The target is an ArsR regulatory protein from Actinomycetota, possibly a single domain of it. Its site combines a largely hydrophobic helical surface, edged by charged residues, with an extended C-terminal tail.

Target sequence: MQPAAETARAVGDPNRLRIAAALLDGDELCVCDTAWVVGASQALVSHHLRQLRGAGVVTSRKDGRMVMYRLSERGRAVLSVLFNLEAEPVSEGADRV

Starting nanobody (VHH) sequence: QWQLVESGGGLVQAGGSLRLSCTASGFIFEELFMGWYRQTAGNEREWVALIVGGDYTRYADSVKGRFTISRDNAKNTVYLQMNSLKPEDTAVYYCTAYTLTDDNRVIRYWGQGTPVTVSS

Folding the sequences together gives this model.
């Protein structure tokens, strides 16, 4: 299994990356709240959340009748890097982010 | 052993263009997120651009509209097309690559840099 390749493909889609970014800022969101934040239909967002879950970028849980989504550990690590690049001071060779 | 090798830097007049290249070896290229940083004399390295997958790109505000990042997976190469260059773009440009480890950490790798000088 190549989780890094699956992650790269998943977040390389602009819609999926916008959805994942909404989860980076929040704790957990249902489909409807995610759709509100990104300005897209619930059907589109639901489709992309399932793709992100399949790629290991998000996880889900049931809360009553709703499905709640959040970034996985992998997703949070990747998205934090992608959206904080300008804030990192860099002075030396290979490093961990 | 991995390598990131930049090329294409040099001296160019303001308003001109350059294309930087970075070839990656020792990586599984399609797993990489690729980007560029630059460093002016006496300052810290600053982020310039990022490409994720085939379609997602991001740019620092100072270069938006002038710089374009792209990749060619067949050549294991990422490019930075720099148009409408300004003296402020004078810097050493560093290729970067990010890998995701099995334990969900991100490691950033650096090339040795390619100098770009934009004369007025």
């Amino acid at each position: 299994m190549q989780p890094a390749a699956e992650t790269a493909r998943a977040v390389g889609d602009p819609n999926r990356l916008r959805i994942a970014a909404a989860l980076l800022d929040g704790d957990e969101l249902c489909v409807c709240d995610t759709a509100w934040v990104v300005g897209a239909s619930q059907a589109l967002v639901s489709h992309h959340l399932r793709q992100l879950r399949g790629a290991g970028v998000v996880t889900s849980r049931k809360d009553g009748r709703m499905v709640m989504y959040r970034l996985s550990e992998r997703g949070r690590a990747v998205l934090s890097v992608l959206f904080n690049l300008e804030a990192e001071p860099v002075s030396e060779g290979a490093d961990r982010v | 052993q991995w390598q990131l090798v930049e090329s294409g830097g040099g001296l160019v007049q303001a308003g001109g263009s350059l294309r930087l290249s970075c070839t990656a070896s020792g990586f599984i290229f399609e797993e990489l997120f690729m980007g560029w940083y630059r460093q002016t004399a006496g300052n810290e390295r600053e982020w310039v651009a990022l490409i994720v997958g085939g379609d997602y790109t991001r740019y620092a505000d100072s270069v938006k509209g002038r710089f374009t990042i792209s990749r060619d997976n067949a050549k294991n190469t990422v490019y930075l097309q720099m148009n409408s260059l300004k003296p402020e773009d004078t810097a050493v440009y560093y290729c970067t690559a990010y890998t995701l480890t099995d334990d969900n950490r991100v490691i950033r790798y650096w090339g040795q840099g390619t100098p770009v000088t934009v004369s007025s």

All structures and binding effects described here are model predictions, not experimental findings. Residues are numbered sequentially along each chain, not by an antibody scheme.

In the starting design, binder Phe33, Trp47, Leu50, Val52 and Tyr98 cover a patch that includes target Val78, Val81, Leu82 and Leu85. In CDR3, Val106 and Arg108 form backbone hydrogen bonds with target Val97 and Asp95. Each trial modifies the baseline, the best design so far, and is compared with it.

## Trial 1: Val52 to Thr

Changing binder Val52 to Thr in CDR2 decreases predicted affinity. Valine rests against target Val11 and Leu82, whereas the variant cannot be placed with confidence. Threonine is similar in shape but trades a methyl for a hydroxyl, which probably suits these nonpolar neighbours poorly.

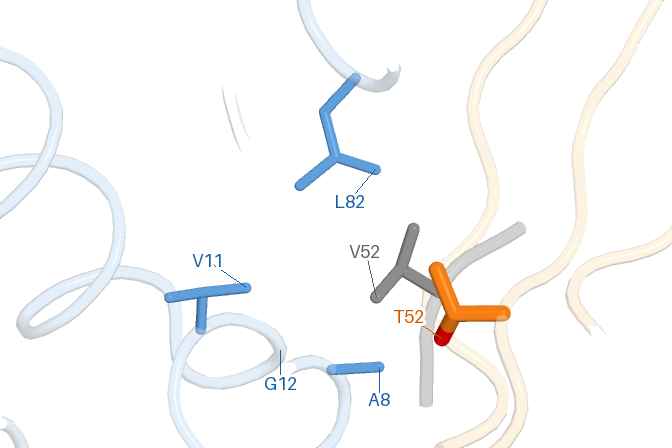
Binder Val52 to Thr, with the old side chain gray, the new one orange, and target Ala8, Val11, Gly12 and Leu82 blue. Only one of the repeated predictions is pictured each time, with dashes for its possible hydrogen bonds; the discussion ignores those that don't recur across predictions.

## Trial 2: Asp55 to Asn, Arg108 to Tyr

With binder Asp55 to Asn in CDR2 and Arg108 to Tyr in CDR3, the modelled interface deteriorates sharply. Asp55 only grazes target Gly12, while Arg108 makes a salt bridge and a backbone hydrogen bond with target Asp95. Losing that charge pair is a plausible cause, but no reliable pose emerges and neither substitution is isolated.

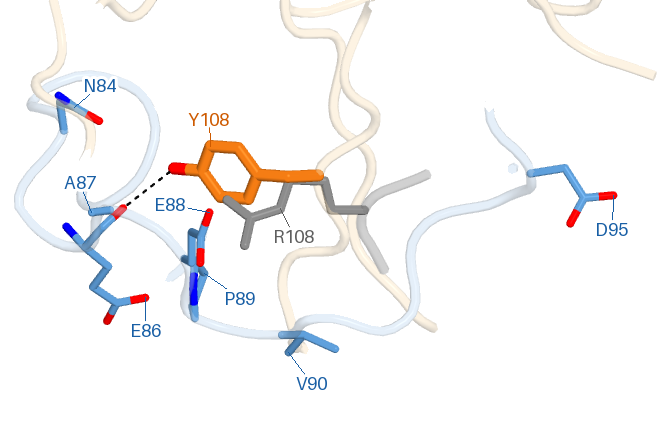
Binder Arg108 to Tyr, shown with target residues including Glu86, Glu88, Pro89 and Asp95.

## Trial 3: Asn104 to Gln, Val106 to Tyr

Predicted affinity decreases greatly when the binder's CDR3 takes Asn104 to Gln and Val106 to Tyr. In the baseline, Asn104 hydrogen-bonds to target Arg74, and Val106 fits against target Ala77 and Val81. Both replacements are larger and may crowd the helix, although the variant's placement is too uncertain to tell.

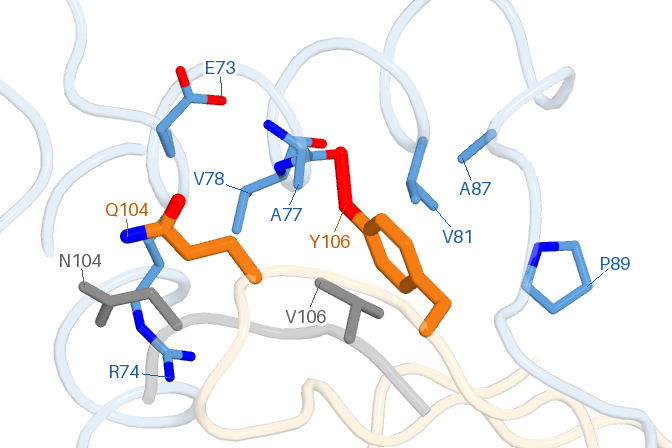
Binder Asn104 to Gln and Val106 to Tyr, with target residues including Glu73, Arg74, Ala77 and Val81.

## Trial 4: Ile107 to Arg

The modelled interface deteriorates with binder Ile107 to Arg in CDR3. Isoleucine only brushes target Asp95 and Arg96, and the variant has no dependable pose, so contacts explain little. Added positive charge near target Arg96 may be unfavorable.

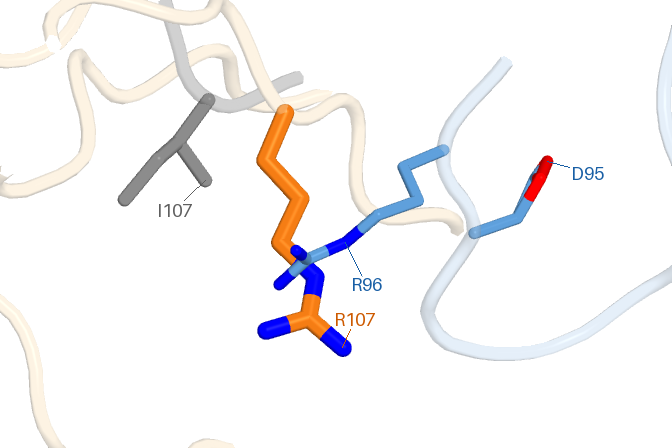
Binder Ile107 to Arg, with target Asp95 and Arg96.

## Trial 5: Val52 to Ile

Changing binder Val52 to Ile increases predicted affinity. This CDR2 side chain leaves target Val11 and Leu82 for Ala4. Binder Phe33 also gains target Ala4, and binder Leu50 gains target Val81, while binder Tyr56, Leu100 and Val106 lose target Gly12, Arg74 and Val81, respectively. The extra carbon seems to favor a different packing arrangement, even though binder Glu44 now approaches the like-charged target Glu88. This variant becomes the baseline.

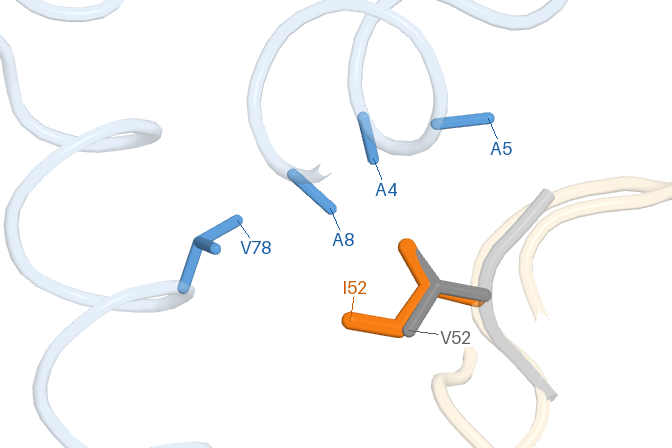
Binder Val52 to Ile, with the old binder laid onto the new pose beside target Ala4, Ala5, Ala8 and Val78.

## Trial 6: Ile107 to Thr

Predicted affinity is essentially unchanged by binder Ile107 to Thr. In the current baseline, isoleucine leans on target Arg96; threonine only skims target Ala94, Asp95 and Arg96, while binder Phe33 picks up target Met1. This CDR3 position appears to accept a small neutral group more readily than arginine. The baseline keeps Ile107.

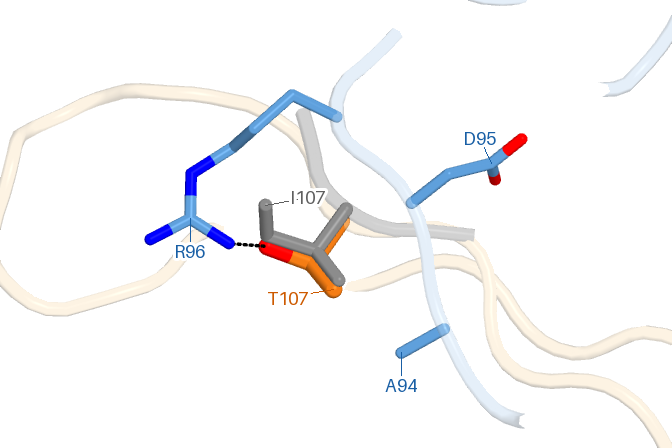
Binder Ile107 to Thr, with target Ala94, Asp95 and Arg96.

## Trial 7: Leu50 to Ile, Leu100 to Tyr

Binder Leu50 to Ile in CDR2 and Leu100 to Tyr in CDR3 together decrease predicted affinity. Position 50 moves from target Val81 to Leu85, and position 100 from target Glu73 to Arg74 and Ala77. Binder Ile52 and Asn104 gain target Leu82 and Arg76, respectively. Lost packing at Val81 may outweigh these gains, but this trial cannot separate the substitutions.

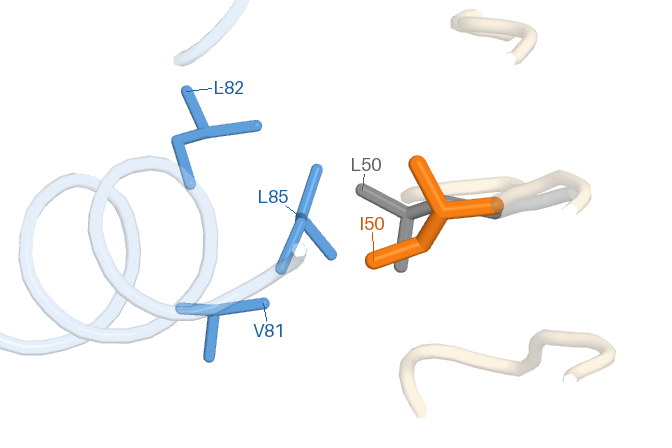
Binder Leu50 to Ile, with target Val81, Leu82 and Leu85.

## Trial 8: Glu30 to Val

With binder Glu30 to Val in CDR1, the modelled interface deteriorates. The substitution replaces a negative charge with a branched nonpolar group, but neither residue touches the target consistently, so contacts do not explain the result.

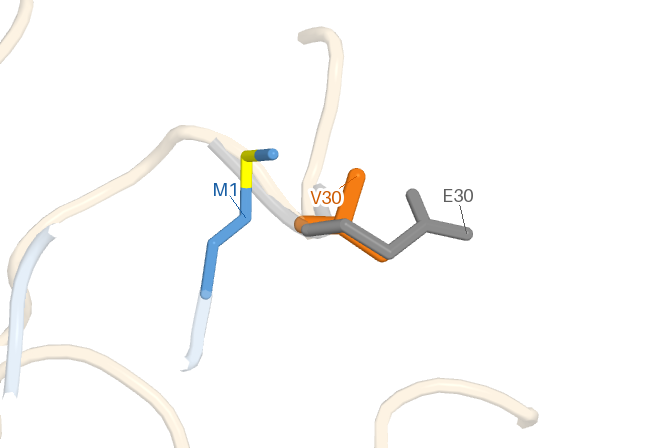
Binder Glu30 to Val, with target Met1.

## Trial 9: Ile52 to Leu, Tyr109 to Val

Combining binder Ile52 to Leu in CDR2 with Tyr109 to Val in CDR3 decreases predicted affinity steeply. The original residues contact target Ala4 and Ala94, respectively, and the variant finds no convincing pose. Leucine branches differently from isoleucine, and valine lacks tyrosine's reach, so either could disturb the fit.

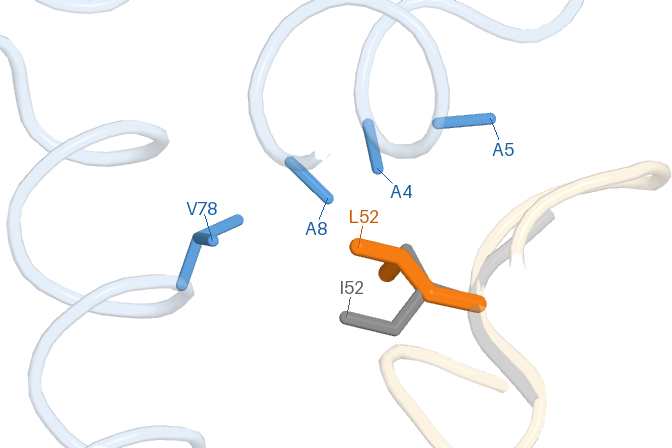
Binder Ile52 to Leu, with the variant laid onto the earlier pose beside target Ala4, Ala5, Ala8 and Val78.

## Trial 10: Phe33 to Leu, Arg108 to Gln

The modelled interface deteriorates severely under binder Phe33 to Leu in CDR1 and Arg108 to Gln in CDR3. The baseline's Phe33 ring spans target Ala4, Ala77, Val78 and Val81, and its Arg108 pairs with target Asp95. The variant's position is unresolved. Reduced hydrophobic coverage, the missing charge or both could be responsible.

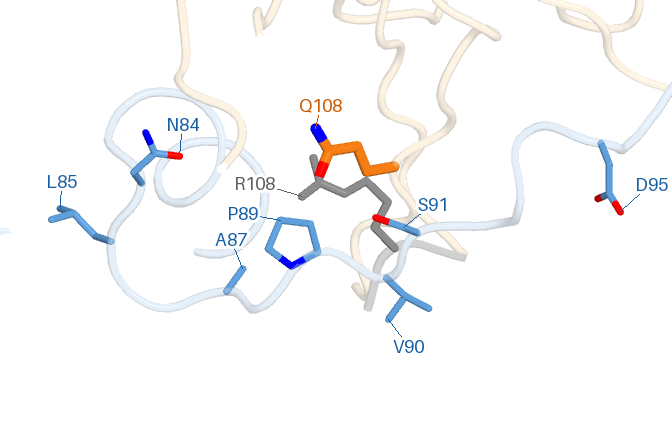
Binder Arg108 to Gln, with target residues including Asn84, Pro89, Val90 and Asp95.

## Trial 11: Tyr56 to Phe, Val106 to Leu

Binder Tyr56 to Phe in CDR2 and Val106 to Leu in CDR3 bring a large decrease in predicted affinity. Phe56 retains tyrosine's contacts with target Ala5, Ala8 and Arg9. Leu106 keeps target Ala77 and Val97, including the backbone hydrogen bond, and adds Ser80 and Val81. These contacts do not account for the decrease, a reminder that touching more residues need not mean fitting better.

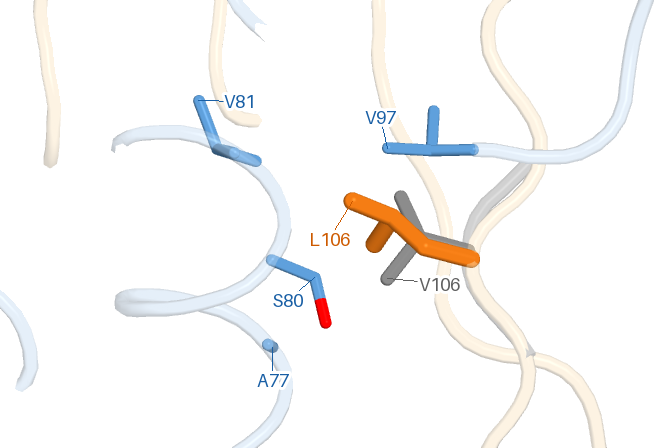
Binder Val106 to Leu, with target Ala77, Ser80, Val81 and Val97.

## Trial 12: Glu30 to Val, Leu100 to Tyr

When binder Glu30 to Val accompanies Leu100 to Tyr, the modelled interface improves. Val30 still has no steady partner. Where Leu100 meets only target Glu73, Tyr100 also covers Arg74 and Ala77 and hydrogen-bonds to Arg74. Binder Glu31 gains a salt bridge to that arginine. Binder Trp47 and Ile52 add target Glu86 and Ala8, respectively, while binder Phe33 loses target Ala4.

Because Val30 alone is unfavorable, tyrosine's broad ring and hydrogen bonding probably supply the gain. That casts suspicion on Ile50 in trial 7, though Tyr100 could also depend on Val30. Both substitutions join Ile52 in the baseline.

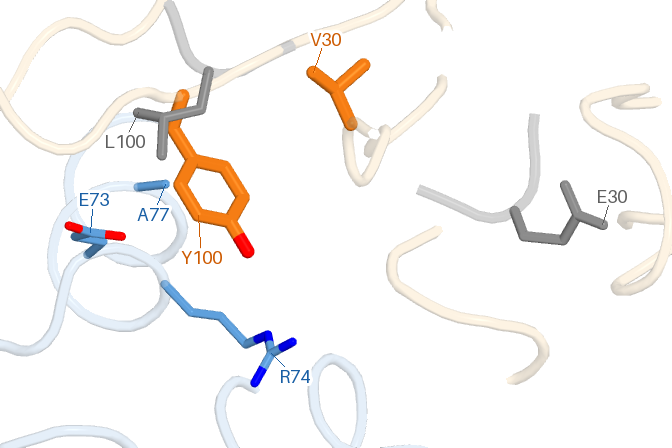
Binder Leu100 to Tyr and Glu30 to Val, with target Glu73, Arg74 and Ala77.

## Trial 13: Tyr100 to Val

Changing binder Tyr100 to Val decreases predicted affinity sharply. Valine touches target Arg74 and Val78 but gives up Glu73, Ala77 and the hydrogen bond. The pose shifts, binder Glu31 loses its salt bridge, and binder Ile52 and Tyr56 move to contact target Leu82 and Gly12, echoing the starting design. This single substitution supports the inference that tyrosine anchors CDR3 at target Arg74.

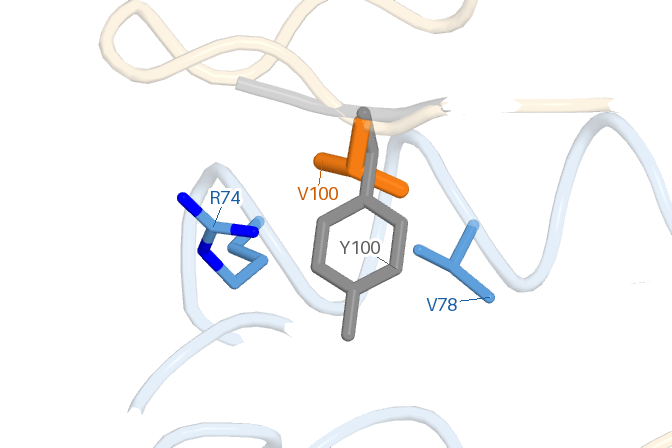
Binder Tyr100 to Val, with the old binder laid onto the new pose beside target Arg74 and Val78.

## Trial 14: Asn104 to Asp, Arg108 to Gln

With Asn104 to Asp and Arg108 to Gln in the binder's CDR3, the modelled interface deteriorates greatly. Asp104 replaces a hydrogen bond to target Arg76 with salt bridges to Arg70 and Arg76, but lies near the negative target Glu73. Gln108 keeps the backbone bond to target Asp95 while losing the salt bridge and the contact with Val97. Binder Glu31 also loses its bridge to target Arg74. The new charge pairs apparently cannot offset these costs, though each substitution's share is unknown.

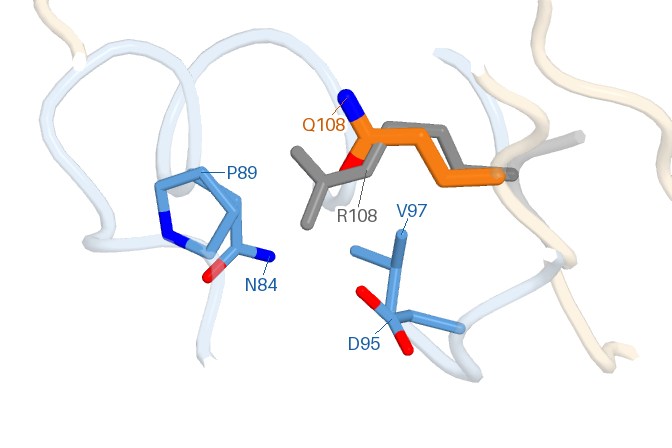
Binder Arg108 to Gln, with target Asn84, Pro89, Asp95 and Val97.

## Trial 15: Gly54 to Ser, Tyr109 to Leu

Binder Gly54 to Ser in CDR2 and Tyr109 to Leu in CDR3 greatly decrease predicted affinity. In the baseline, the Gly54 backbone hydrogen-bonds to target Gln2, and Tyr109 lies against target Ala94. The variant yields no trustworthy pose. Serine may restrict the loop, or leucine may be a poor stand-in for the flat ring.

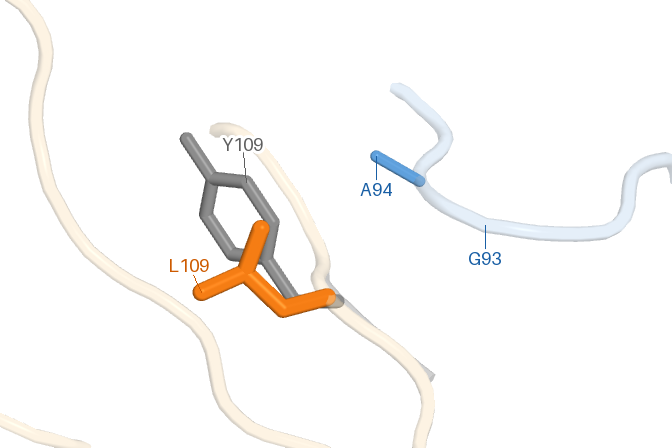
Binder Tyr109 to Leu, with the variant laid onto the earlier pose beside target Gly93 and Ala94.

## Trial 16: Ile52 to Phe

After binder Ile52 to Phe, the modelled interface deteriorates severely. Isoleucine nestles among target Ala4, Ala8 and Val78, whereas the variant cannot be positioned reliably. A rigid ring is probably too bulky here. Together with the valine and threonine results, this suggests that both size and nonpolar character matter.

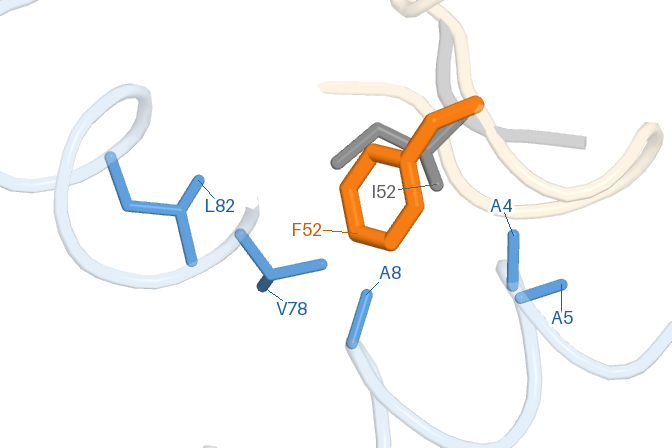
Binder Ile52 to Phe, with the variant laid onto the earlier pose beside target Ala4, Ala5, Ala8, Val78 and Leu82.

## Trial 17: Glu31 to Gln, Tyr98 to Met

Pairing binder Glu31 to Gln in CDR1 with Tyr98 to Met in CDR3 decreases predicted affinity steeply. Glutamine lacks the charge for the salt bridge to target Arg74, and flexible methionine replaces a ring that contacts target Val81 and Val97. Either loss could matter, and no clear pose emerges to distinguish them.

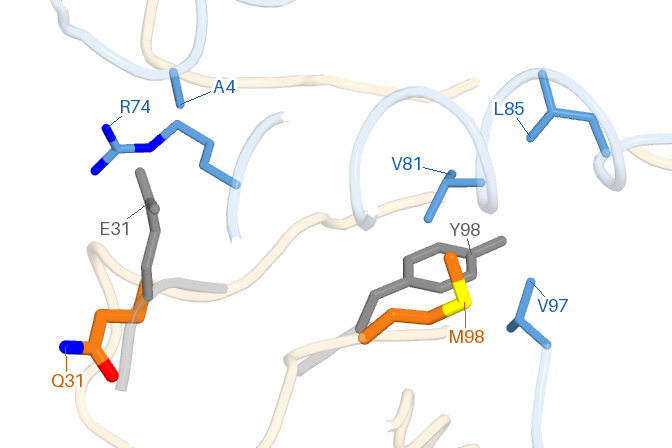
Binder Glu31 to Gln and Tyr98 to Met, with the variant laid onto the earlier pose beside target Ala4, Arg74, Val81, Leu85 and Val97.

## Trial 18: Gly54 to Asn

Binder Gly54 to Asn leaves predicted affinity about the same. The backbone hydrogen bond to target Gln2 gives way to a glancing contact. Binder Glu31, Tyr37 and Trp47 lose their interactions with target Arg74, Pro89 and Glu86, respectively, while binder Phe33 regains target Ala4. Why these losses cost so little is unclear, but neither the glycine nor that salt bridge appears indispensable. The baseline keeps Gly54.

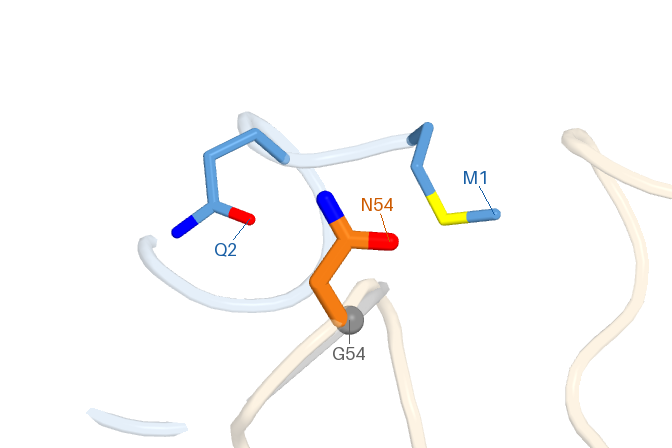
Binder Gly54 to Asn, with target Met1 and Gln2.

## The resulting design and the target's preferences

The best design comes from trial 12 and carries Glu30 to Val, Val52 to Ile and Leu100 to Tyr. Its modelled interface is greatly improved over the start, although confidence in that interface is moderate.

Final sequence: QWQLVESGGGLVQAGGSLRLSCTASGFIFVELFMGWYRQTAGNEREWVALIIGGDYTRYADSVKGRFTISRDNAKNTVYLQMNSLKPEDTAVYYCTAYTYTDDNRVIRYWGQGTPVTVSS

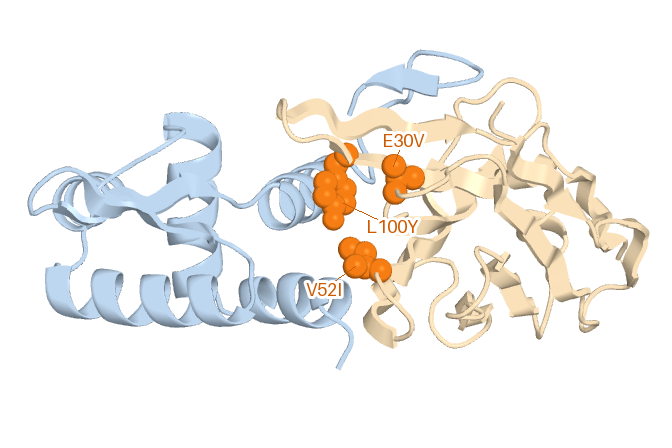
The whole final complex, with the target pale blue, the binder pale orange, and the substituted Val30, Ile52 and Tyr100 side chains as orange spheres.

The predictions favor closely fitted hydrophobic side chains across the target's helices. The clearest preferences are isoleucine at binder position 52, among target Ala4, Ala8 and Val78, and tyrosine at position 100, which both covers and hydrogen-bonds to target Arg74. They also favor keeping binder Phe33, Leu50 and Tyr98 around target Val81, although that evidence comes from paired substitutions.

Along the target's tail, the favored design uses backbone hydrogen bonds from binder Val106, Arg108 and Trp110. Paired trials suggest keeping a compact side chain at binder position 106, a positive charge at 108 facing target Asp95, and an aromatic ring at 109. Binder positions 54 and 107 tolerate asparagine and threonine, respectively, without gain. The predictions disfavor a polar or bulky aromatic residue at 52, a small one such as valine at 100, and arginine at 107.